# Fitting a minibinder to a Bacillus ABC system protein

A tryptophan sits on one of the target's helices, offering a binder both a broad ring to lean on and a hydrogen bond. The target is the middle component of a three-component ABC system from an unclassified Bacillus, and its partner is a 65-residue helical minibinder.

Target sequence: MSIKHIENLSLNPFFCSHILHHFLSGCNSKNAHISVMYLVLPFVFYQDTRTILVKANKKSDIYSVFFDKKENRVSLVGMQERIEFFWEYTNQSLIVGHNEEKFFVDKKITAINVVDYKQMKNIQIREYFRAAHYLGIILSKYDFKDVFIKLGVTIV

Starting binder: MEDYFKNSKTLISSLKVALKLYKYVPKGWRPRQAKFILKFVERIFKYGSDEERVEALKLVKKVFS

Predicted complex (target, then binder):
């Protein structure tokens, strides 16, 4: 993960809850299974996957984004370690977002309202929200079990 | 940030969320969530009222029984 971006953007559950909110806003049904939420911070905070996601569009899928090009497959190396690193941040961010009524935590996490990353004036922050939004579009195209299989990611 | 998770107004609602995270994640993930739940129970016992301590134990028992 890029330490420079952490220095510019405070790594804290309040900021991270906005990232989760933008992810859910990108999801087709504005919800996602709890397990999928543990992918969001690792994909958004890691520069290589964030850069890929910022360039995505509404027609993007897991295959076209991460597997068509070899250099993009490399971005998935170390993802398990990143999931472990962000584990408690994800838990805390889910709690903050629920308590602040950004989304409702149950078996599925459901956005209470939709947010638009284009409204963020700060360019660097907007890139994080845009990456989360497109991750939502991409991952919500699949059943949550298939997401983990297709990405080659397991959580142990 | 640390103050948020010590705030007595949010301790029980935070524990309820943590218990849902435990309940609905795949079985192999549950040990990590149990660890996280214990941290919140410890905070409730340190910073919470006697009523909140009792409520925390009831919630934990309901999920882990």
């Amino acid at each position: 993960m890029s330490i420079k971006h952490i220095e510019n953007l405070s790594l804290n559950p309040f900021f991270c809850s906005h990232i989760l909110h933008h992810f859910l806003s990108g999801c087709n049904s504005k919800n996602a299974h709890i397990s999928v939420m543990y992918l969001v911070l690792p994909f958004v905070f890691y520069q290589d996957t964030r850069t890929i996601l910022v360039k995505a569009n509404k027609k993007s899928d897991i295959y076209s984004v991460f597997f068509d090009k070899k250099e993009n497959r490399v971005s998935l190396v170390g993802m398990q370690e990143r999931i472990e690193f962000f584990w408690e941040y994800t838990n805390q961010s889910l709690i903050v977002g629920h308590n602040e009524e950004k989304f409702f935590v149950d078996k599925k996490i459901t956005a209470i309202n939709v947010v638009d990353y284009k409204q963020m004036k700060n360019i660097q922050i907007r890139e994080y929200f845009r990456a989360a939004h497109y991750l939502g579009i991409i991952l919500s195209k699949y059943d949550f079990k298939d997401v983990f299989i297709k990405l080659g990611v397991t959580i142990v | 940030m640390e103050d948020y998770f010590k705030n007595s107004k949010t301790l029980i609602s935070s524990l309820k969320v943590a218990l849902k995270l435990y309940k609905y994640v795949p079985k192999g993930w549950r040990p990590r969530q149990a660890k996280f739940i214990l941290k919140f129970v410890e905070r409730i016992f340190k910073y919470g009222s006697d009523e909140e301590r009792v409520e925390a134990l009831k919630l934990v028992k309901k999920v882990f029984s």

Every structure and outcome here comes from computer prediction, with nothing measured in a lab. Each design makes swaps in the running best, initially the starting binder. Swapped residues are the binder's, and the residues they touch, including that tryptophan, Trp87, are the target's.

## Design 1

Q: Leu21 touches Ile34, Asn91 and Leu94, while Tyr24 touches Ile34, Asp106 and Lys107. What do Leu21 to Tyr and Tyr24 to Glu do?

A: A much weaker binder is expected. Tyr21 hydrogen-bonds to Asn91, but Glu24 keeps only Lys107, and the binder's Ser13 and Ser14 lose their hydrogen bonds to Asn99. Their shared helix may have shifted.

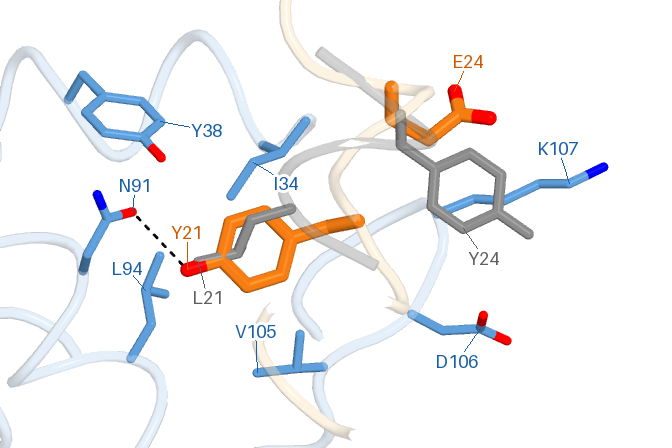
Leu21 to Tyr and Tyr24 to Glu near Ile34 and Lys107, with old side chains gray, new ones orange and target residues blue. These views use one predicted model apiece and draw its polar contacts as dashes; a bond that most other predictions lack is treated as absent in the text.

## Design 2

Q: Phe5 rests on Gln92 and Ile95, and Arg32 touches Trp87 and salt-bridges Glu84. What about Phe5 to Val with Arg32 to Pro?

A: This is expected to be a weaker binder. Val5 has no stable contact and the salt bridge disappears. Proline may also strain the binder's third helix.

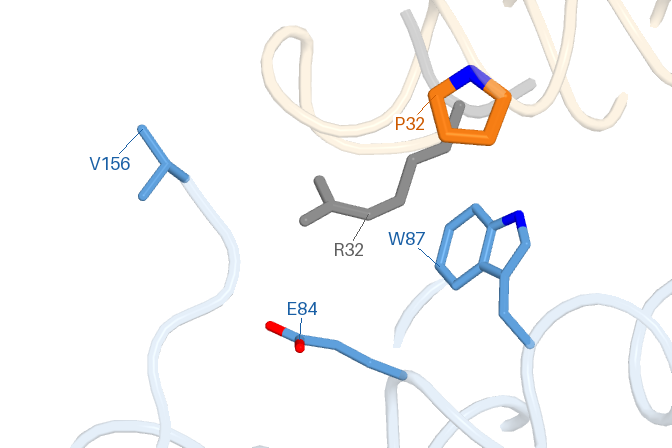
Arg32 to Pro beside the target's Glu84 and Trp87.

## Design 3

Q: Thr10 grazes Asn99, and Lys39 pairs with Glu88. How do Thr10 to Tyr and Lys39 to Arg fare?

A: Predicted binding is about the same, so neither is kept. Tyr10 lies against Asn99, and arginine, also positive, preserves the salt bridge.

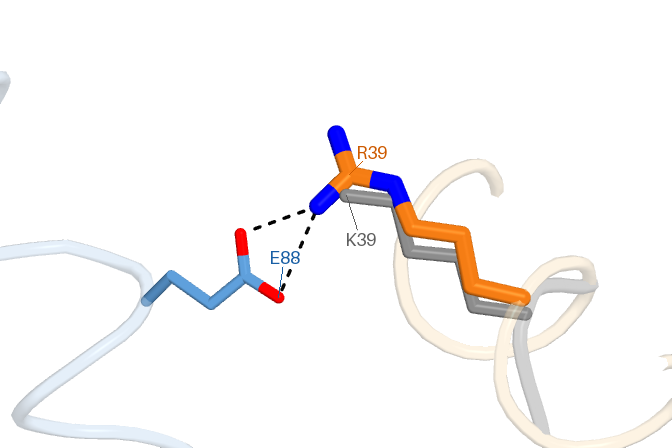
Lys39 to Arg beside the target's Glu88.

## Design 4

Q: Tyr24 meets Ile34, Asp106 and Lys107, while Ile37 has no lasting target contact. What follows from Tyr24 to Phe and Ile37 to Val?

A: The result is expected to be a stronger binder and becomes the running best. Phe24 keeps the same neighbours and Val37 gains none, so contacts don't explain the gain.

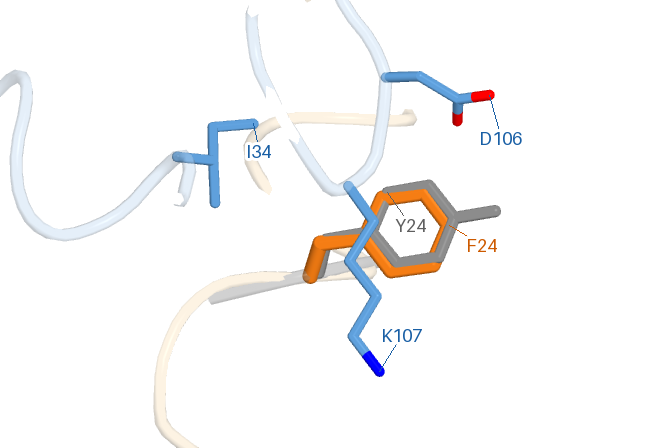
Tyr24 to Phe among the target's Ile34, Asp106 and Lys107.

## Design 5

Q: Phe5 and Phe36 both touch Gln92 and Ile95, Phe36 also meets Asn91, and the loop residue Pro26 touches Ile155. What about Phe5 to Tyr, Pro26 to Phe and Phe36 to Ile?

A: A stronger binder is expected, and all three carry forward. Phe26 reaches Ser35, Phe144, Phe148 and Ile155, and its backbone hydrogen-bonds to Ser35. Tyr5 and Ile36 touch less than their predecessors, while the binder's Lys20 gains a salt bridge to Asp106. Covering the aromatic patch plausibly helps, though no swap is isolated.

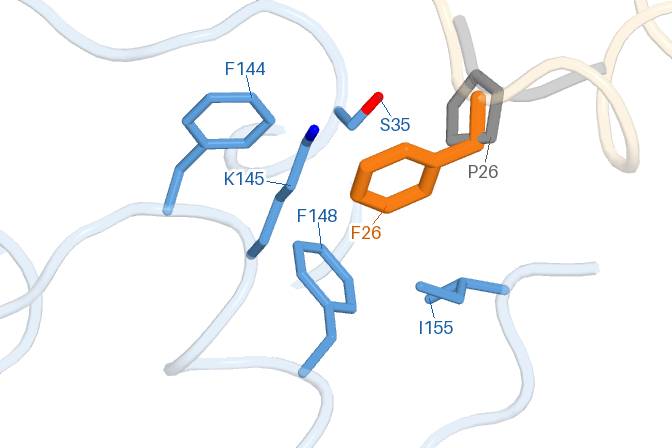
Pro26 to Phe near the target's Ser35, Phe144 and Phe148.

## Design 6

Q: Phe24 touches Ile34 and Lys107, Phe26 the aromatic patch, and Ile36 Ile95. What do Phe24 to Val, Phe26 to Tyr and Ile36 to Asn bring?

A: They are expected to make a much weaker binder. Val24 loses Lys107, Tyr26 touches only Ile155 and Val156, and Asn36 merely skims the target. Reduced nonpolar packing is a likely cause.

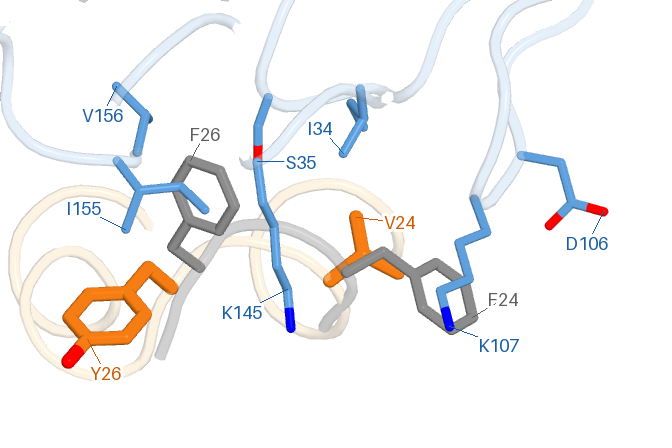
Phe26 to Tyr and Phe24 to Val near the target's Ile34 and Ile155.

## Design 7

Q: Val25 touches Tyr38, Arg32 meets Glu84 and Trp87, and Lys39 now only brushes Gln92. What about Val25 to His, Arg32 to Val and Lys39 to Tyr?

A: The prediction is a weaker binder. His25 and Tyr39 find no steady partner, and Val32 touches Glu88. Losing the salt bridges from binder positions 32 and 20 may contribute.

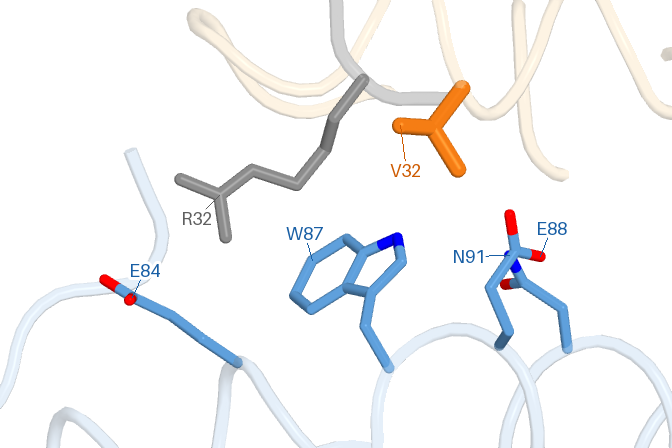
Arg32 to Val near the target's Glu84, Trp87 and Glu88.

## Design 8

Q: Tyr5 grazes Gln92, Phe26 covers the aromatic patch, and Trp29 nestles among Ser35, Tyr38, Trp87, Phe148 and Ile155. How do Tyr5 to Phe, Phe26 to Pro and Trp29 to Phe fare?

A: Expect a much weaker binder. Phe5 regains contacts, but neither Pro26 nor Phe29 reaches Ser35 or Phe148, suggesting that the smaller pair underfills this site.

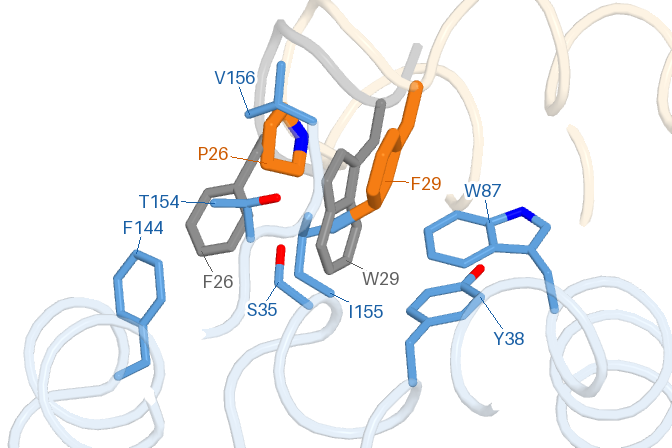
Trp29 to Phe and Phe26 to Pro near the target's Ser35, Trp87 and Ile155.

## Design 9

Q: Ser14 hydrogen-bonds to Asn99, and Phe26 lies on Phe144 and Phe148. What happens with Ser14 to Asn and Phe26 to Gln?

A: Binding is predicted to be much weaker. Asn14 keeps the hydrogen bond, but Gln26 touches only Ile155 and Val156. A polar amide probably suits the aromatic patch poorly.

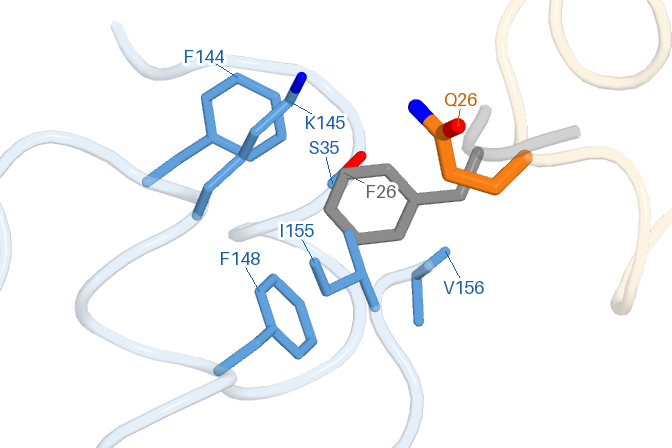
Phe26 to Gln near the target's Phe144, Phe148 and Ile155.

## Design 10

Q: Lys20 meets Val105 and Asp106, and Leu21 sits against Ile34, Asn91 and Leu94. What about Lys20 to Met with Leu21 to His?

A: This is expected to be a much weaker binder. The model cannot place it reliably, so new contacts are unknown. Removing a charge and putting a polar ring among greasy neighbours could both hurt.

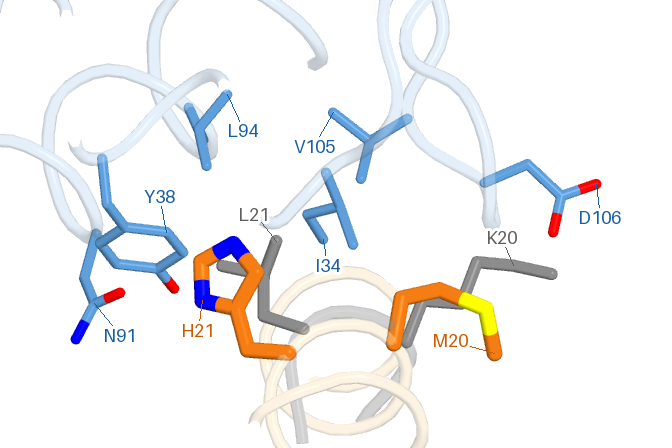
Leu21 to His and Lys20 to Met near the target's Ile34, Leu94 and Asp106.

## Design 11

Q: Phe24 touches Ile34 and Lys107, Phe26 the aromatic patch, and Phe40 Ile95. What do Phe24 to Tyr, Phe26 to Pro and Phe40 to Met do?

A: Expected binding is roughly unchanged, and the running best stays. Tyr24 trades Ile34 for Asp106, Pro26 keeps only Ile155, and Met40 loses Ile95. The contacts don't explain this tolerance, but Phe26 is evidently not indispensable.

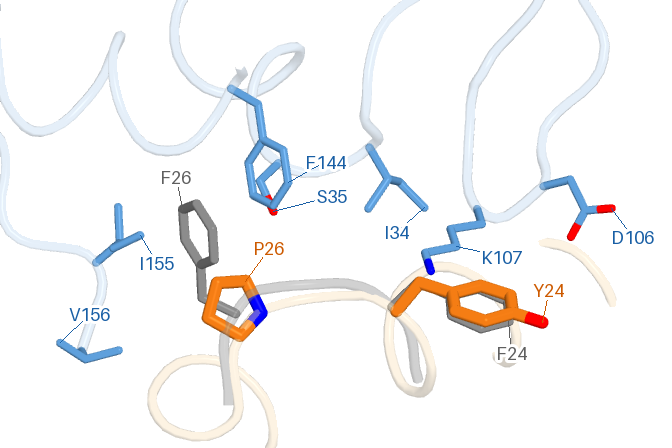
Phe24 to Tyr and Phe26 to Pro near the target's Asp106, Lys107 and Ile155.

## Design 12

Q: Lys20 leans on Val105 and salt-bridges Asp106. What does Lys20 to Glu do alone?

A: A weaker binder is expected. Glu20 touches both residues but puts negative charge beside Asp106, probably turning attraction into repulsion.

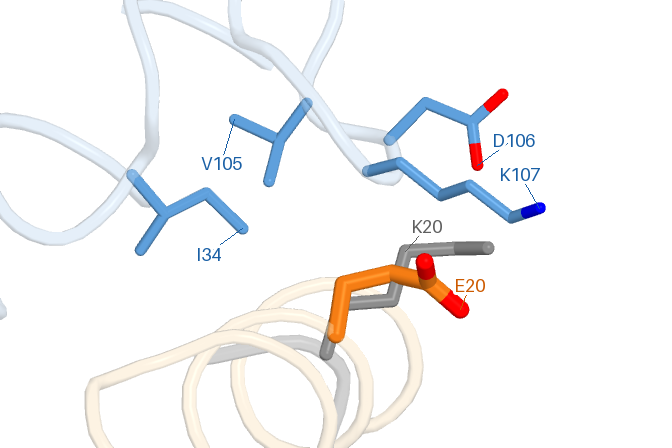
Lys20 to Glu beside the target's Val105 and Asp106.

## Design 13

Q: Val25, in the loop, rests on Tyr38. How does Val25 to His fare alone?

A: It is expected to give a much weaker binder. His25 touches Tyr38 and Trp87 and hydrogen-bonds to Ser35, but that serine loses its bond to the binder's Phe26 backbone and its contact with the binder's Trp29. Histidine may disturb how the loop sits.

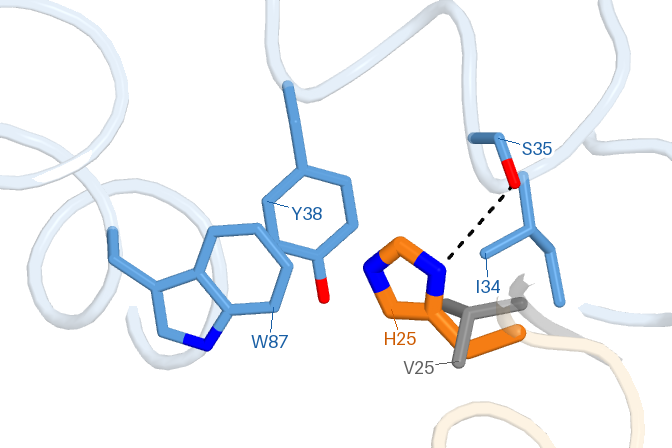
Val25 to His among the target's Ser35, Tyr38 and Trp87.

## Design 14

Q: Arg32 meets Glu84 and Trp87, and Phe40 touches Ile95. What about Arg32 to Lys with Phe40 to Val?

A: Predicted binding holds about level, and neither swap is kept. Lys32 stays on Trp87 without the salt bridge, and Val40 just grazes Ile95, so the bridge and the Phe40 ring both seem dispensable.

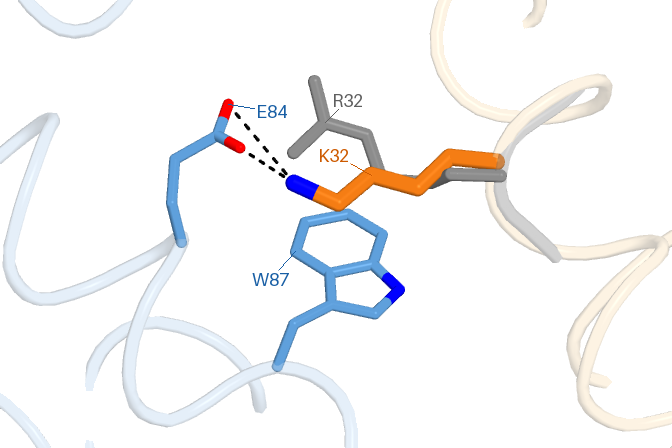
Arg32 to Lys beside the target's Glu84 and Trp87.

## Design 15

Q: Thr10, on the second helix, only brushes Asn99. What does Thr10 to Val do?

A: This is expected to be a stronger binder, and it becomes the running best. Val10 settles against Asn99. Replacing a hydroxyl with a methyl may allow snugger packing at little cost in shed water.

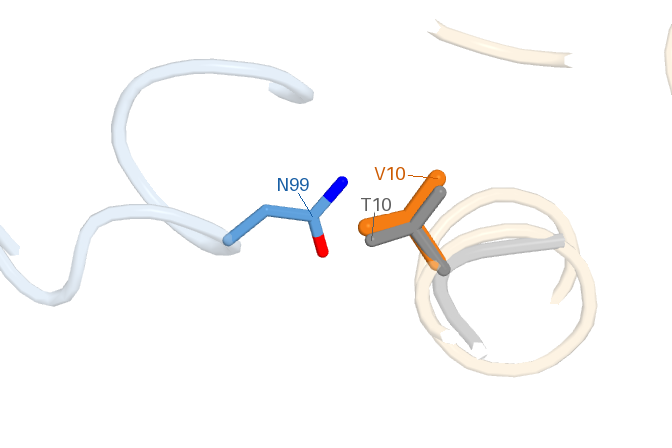
Thr10 to Val beside the target's Asn99.

## Design 16

Q: Phe26 and Trp29 share Ser35, Phe148 and Ile155, while Gln33 hydrogen-bonds to Tyr38, Trp87 and Asn91. What follows from Phe26 to Pro, Trp29 to Phe and Gln33 to Asn?

A: The expectation is a weaker binder. Asn33 keeps the hydrogen bonds but no longer lies against Trp87, and Pro26 and Phe29 miss Ser35 and Phe148. Lost packing is the likely cost.

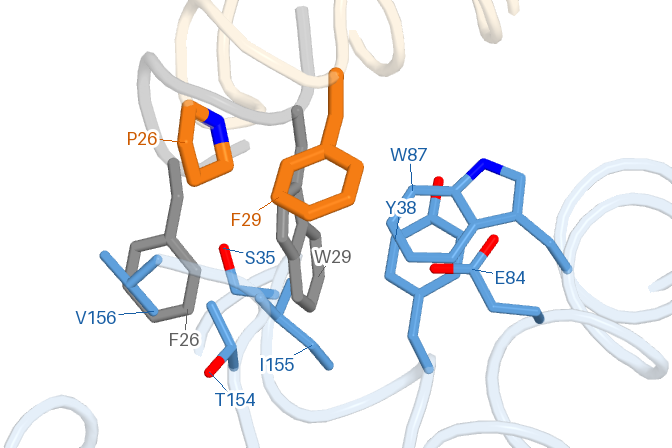
Trp29 to Phe and Phe26 to Pro near the target's Tyr38, Trp87 and Ile155.

## Design 17

Q: Met1 touches Pro13 and Phe14, Phe26 covers the aromatic patch, and Gln33 bonds to Tyr38, Trp87 and Asn91. What about Met1 to Lys, Phe26 to Tyr and Gln33 to Asn?

A: Together they are expected to make a weaker binder. Lys1 has no settled contact and Tyr26 misses Phe144 and Phe148, though Asn33 retains the hydrogen bonds. Again, lost nonpolar contact may be responsible.

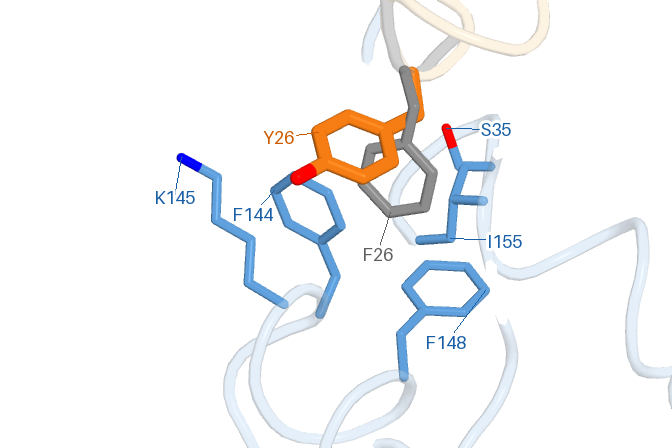
Phe26 to Tyr near the target's Ser35, Phe144 and Phe148.

## Design 18

Q: Trp29 spans Ser35, Tyr38, Trp87, Phe148 and Ile155. What does Trp29 to Phe do alone?

A: A weaker binder is predicted. Phe29 touches Trp87, Ile155 and Val156, and the binder's Phe26 loses its backbone bond to Ser35. The smaller ring apparently cannot span the site.

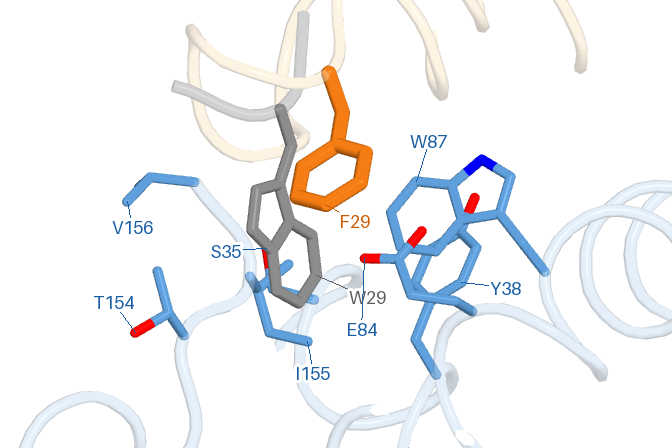
Trp29 to Phe among the target's Ser35, Tyr38 and Trp87.

## Design 19

Q: Lys20 pairs with Asp106, Phe24 touches Ile34 and Lys107, and Phe26 covers the aromatic patch. How do Lys20 to His, Phe24 to Tyr and Phe26 to Leu fare?

A: The design is expected to be a much weaker binder. Tyr24 keeps the same neighbours, but His20 loses Val105 and the salt bridge, and Leu26 misses Phe144. These losses may add up.

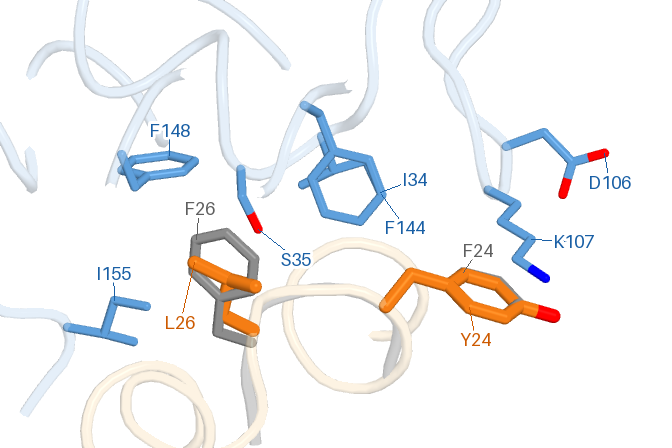
Phe26 to Leu and Phe24 to Tyr near the target's Ile34, Lys107 and Phe144.

## The overall best

Design 15 is the overall best and is expected to be a much stronger binder than the start. It carries Phe5 to Tyr, Thr10 to Val, Tyr24 to Phe, Pro26 to Phe, Phe36 to Ile and Ile37 to Val.

Final binder: MEDYYKNSKVLISSLKVALKLYKFVFKGWRPRQAKIVLKFVERIFKYGSDEERVEALKLVKKVFS

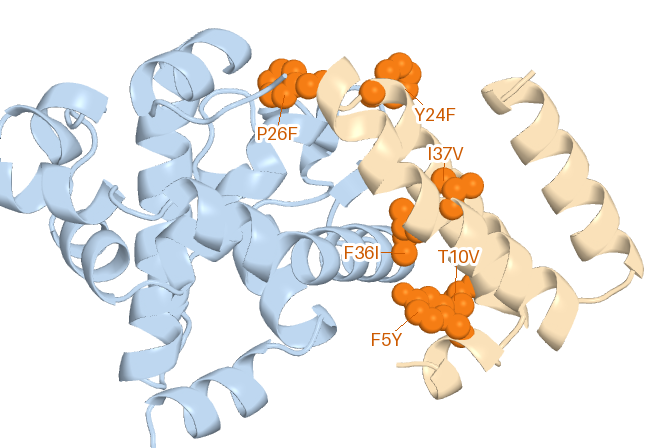
The final complex, with the target pale blue, the binder pale orange and side chains that differ from the start as orange spheres.

## What this target wants

The predictions favor tryptophan at binder position 29, reaching from the target's Trp87 to Phe148, and phenylalanine at 26 over the aromatic patch, although proline there is tolerated in one combination. Nearby, the binder's Gln33 supplies hydrogen bonds, and position 32 accepts arginine or lysine against Trp87.

Along the binder's second helix, they favor valine at 10 against Asn99, a positive lysine at 20 beside Asp106, and nonpolar Leu21 and Phe24 on Ile34. The evidence for positions 21, 24, 26, 32 and 33 comes only from combined swaps.

The clearest things to avoid are a negative charge at 20, histidine at 25 and a smaller ring at 29. Designs with polar side chains at 21 or 26 are also consistently predicted to bind more weakly.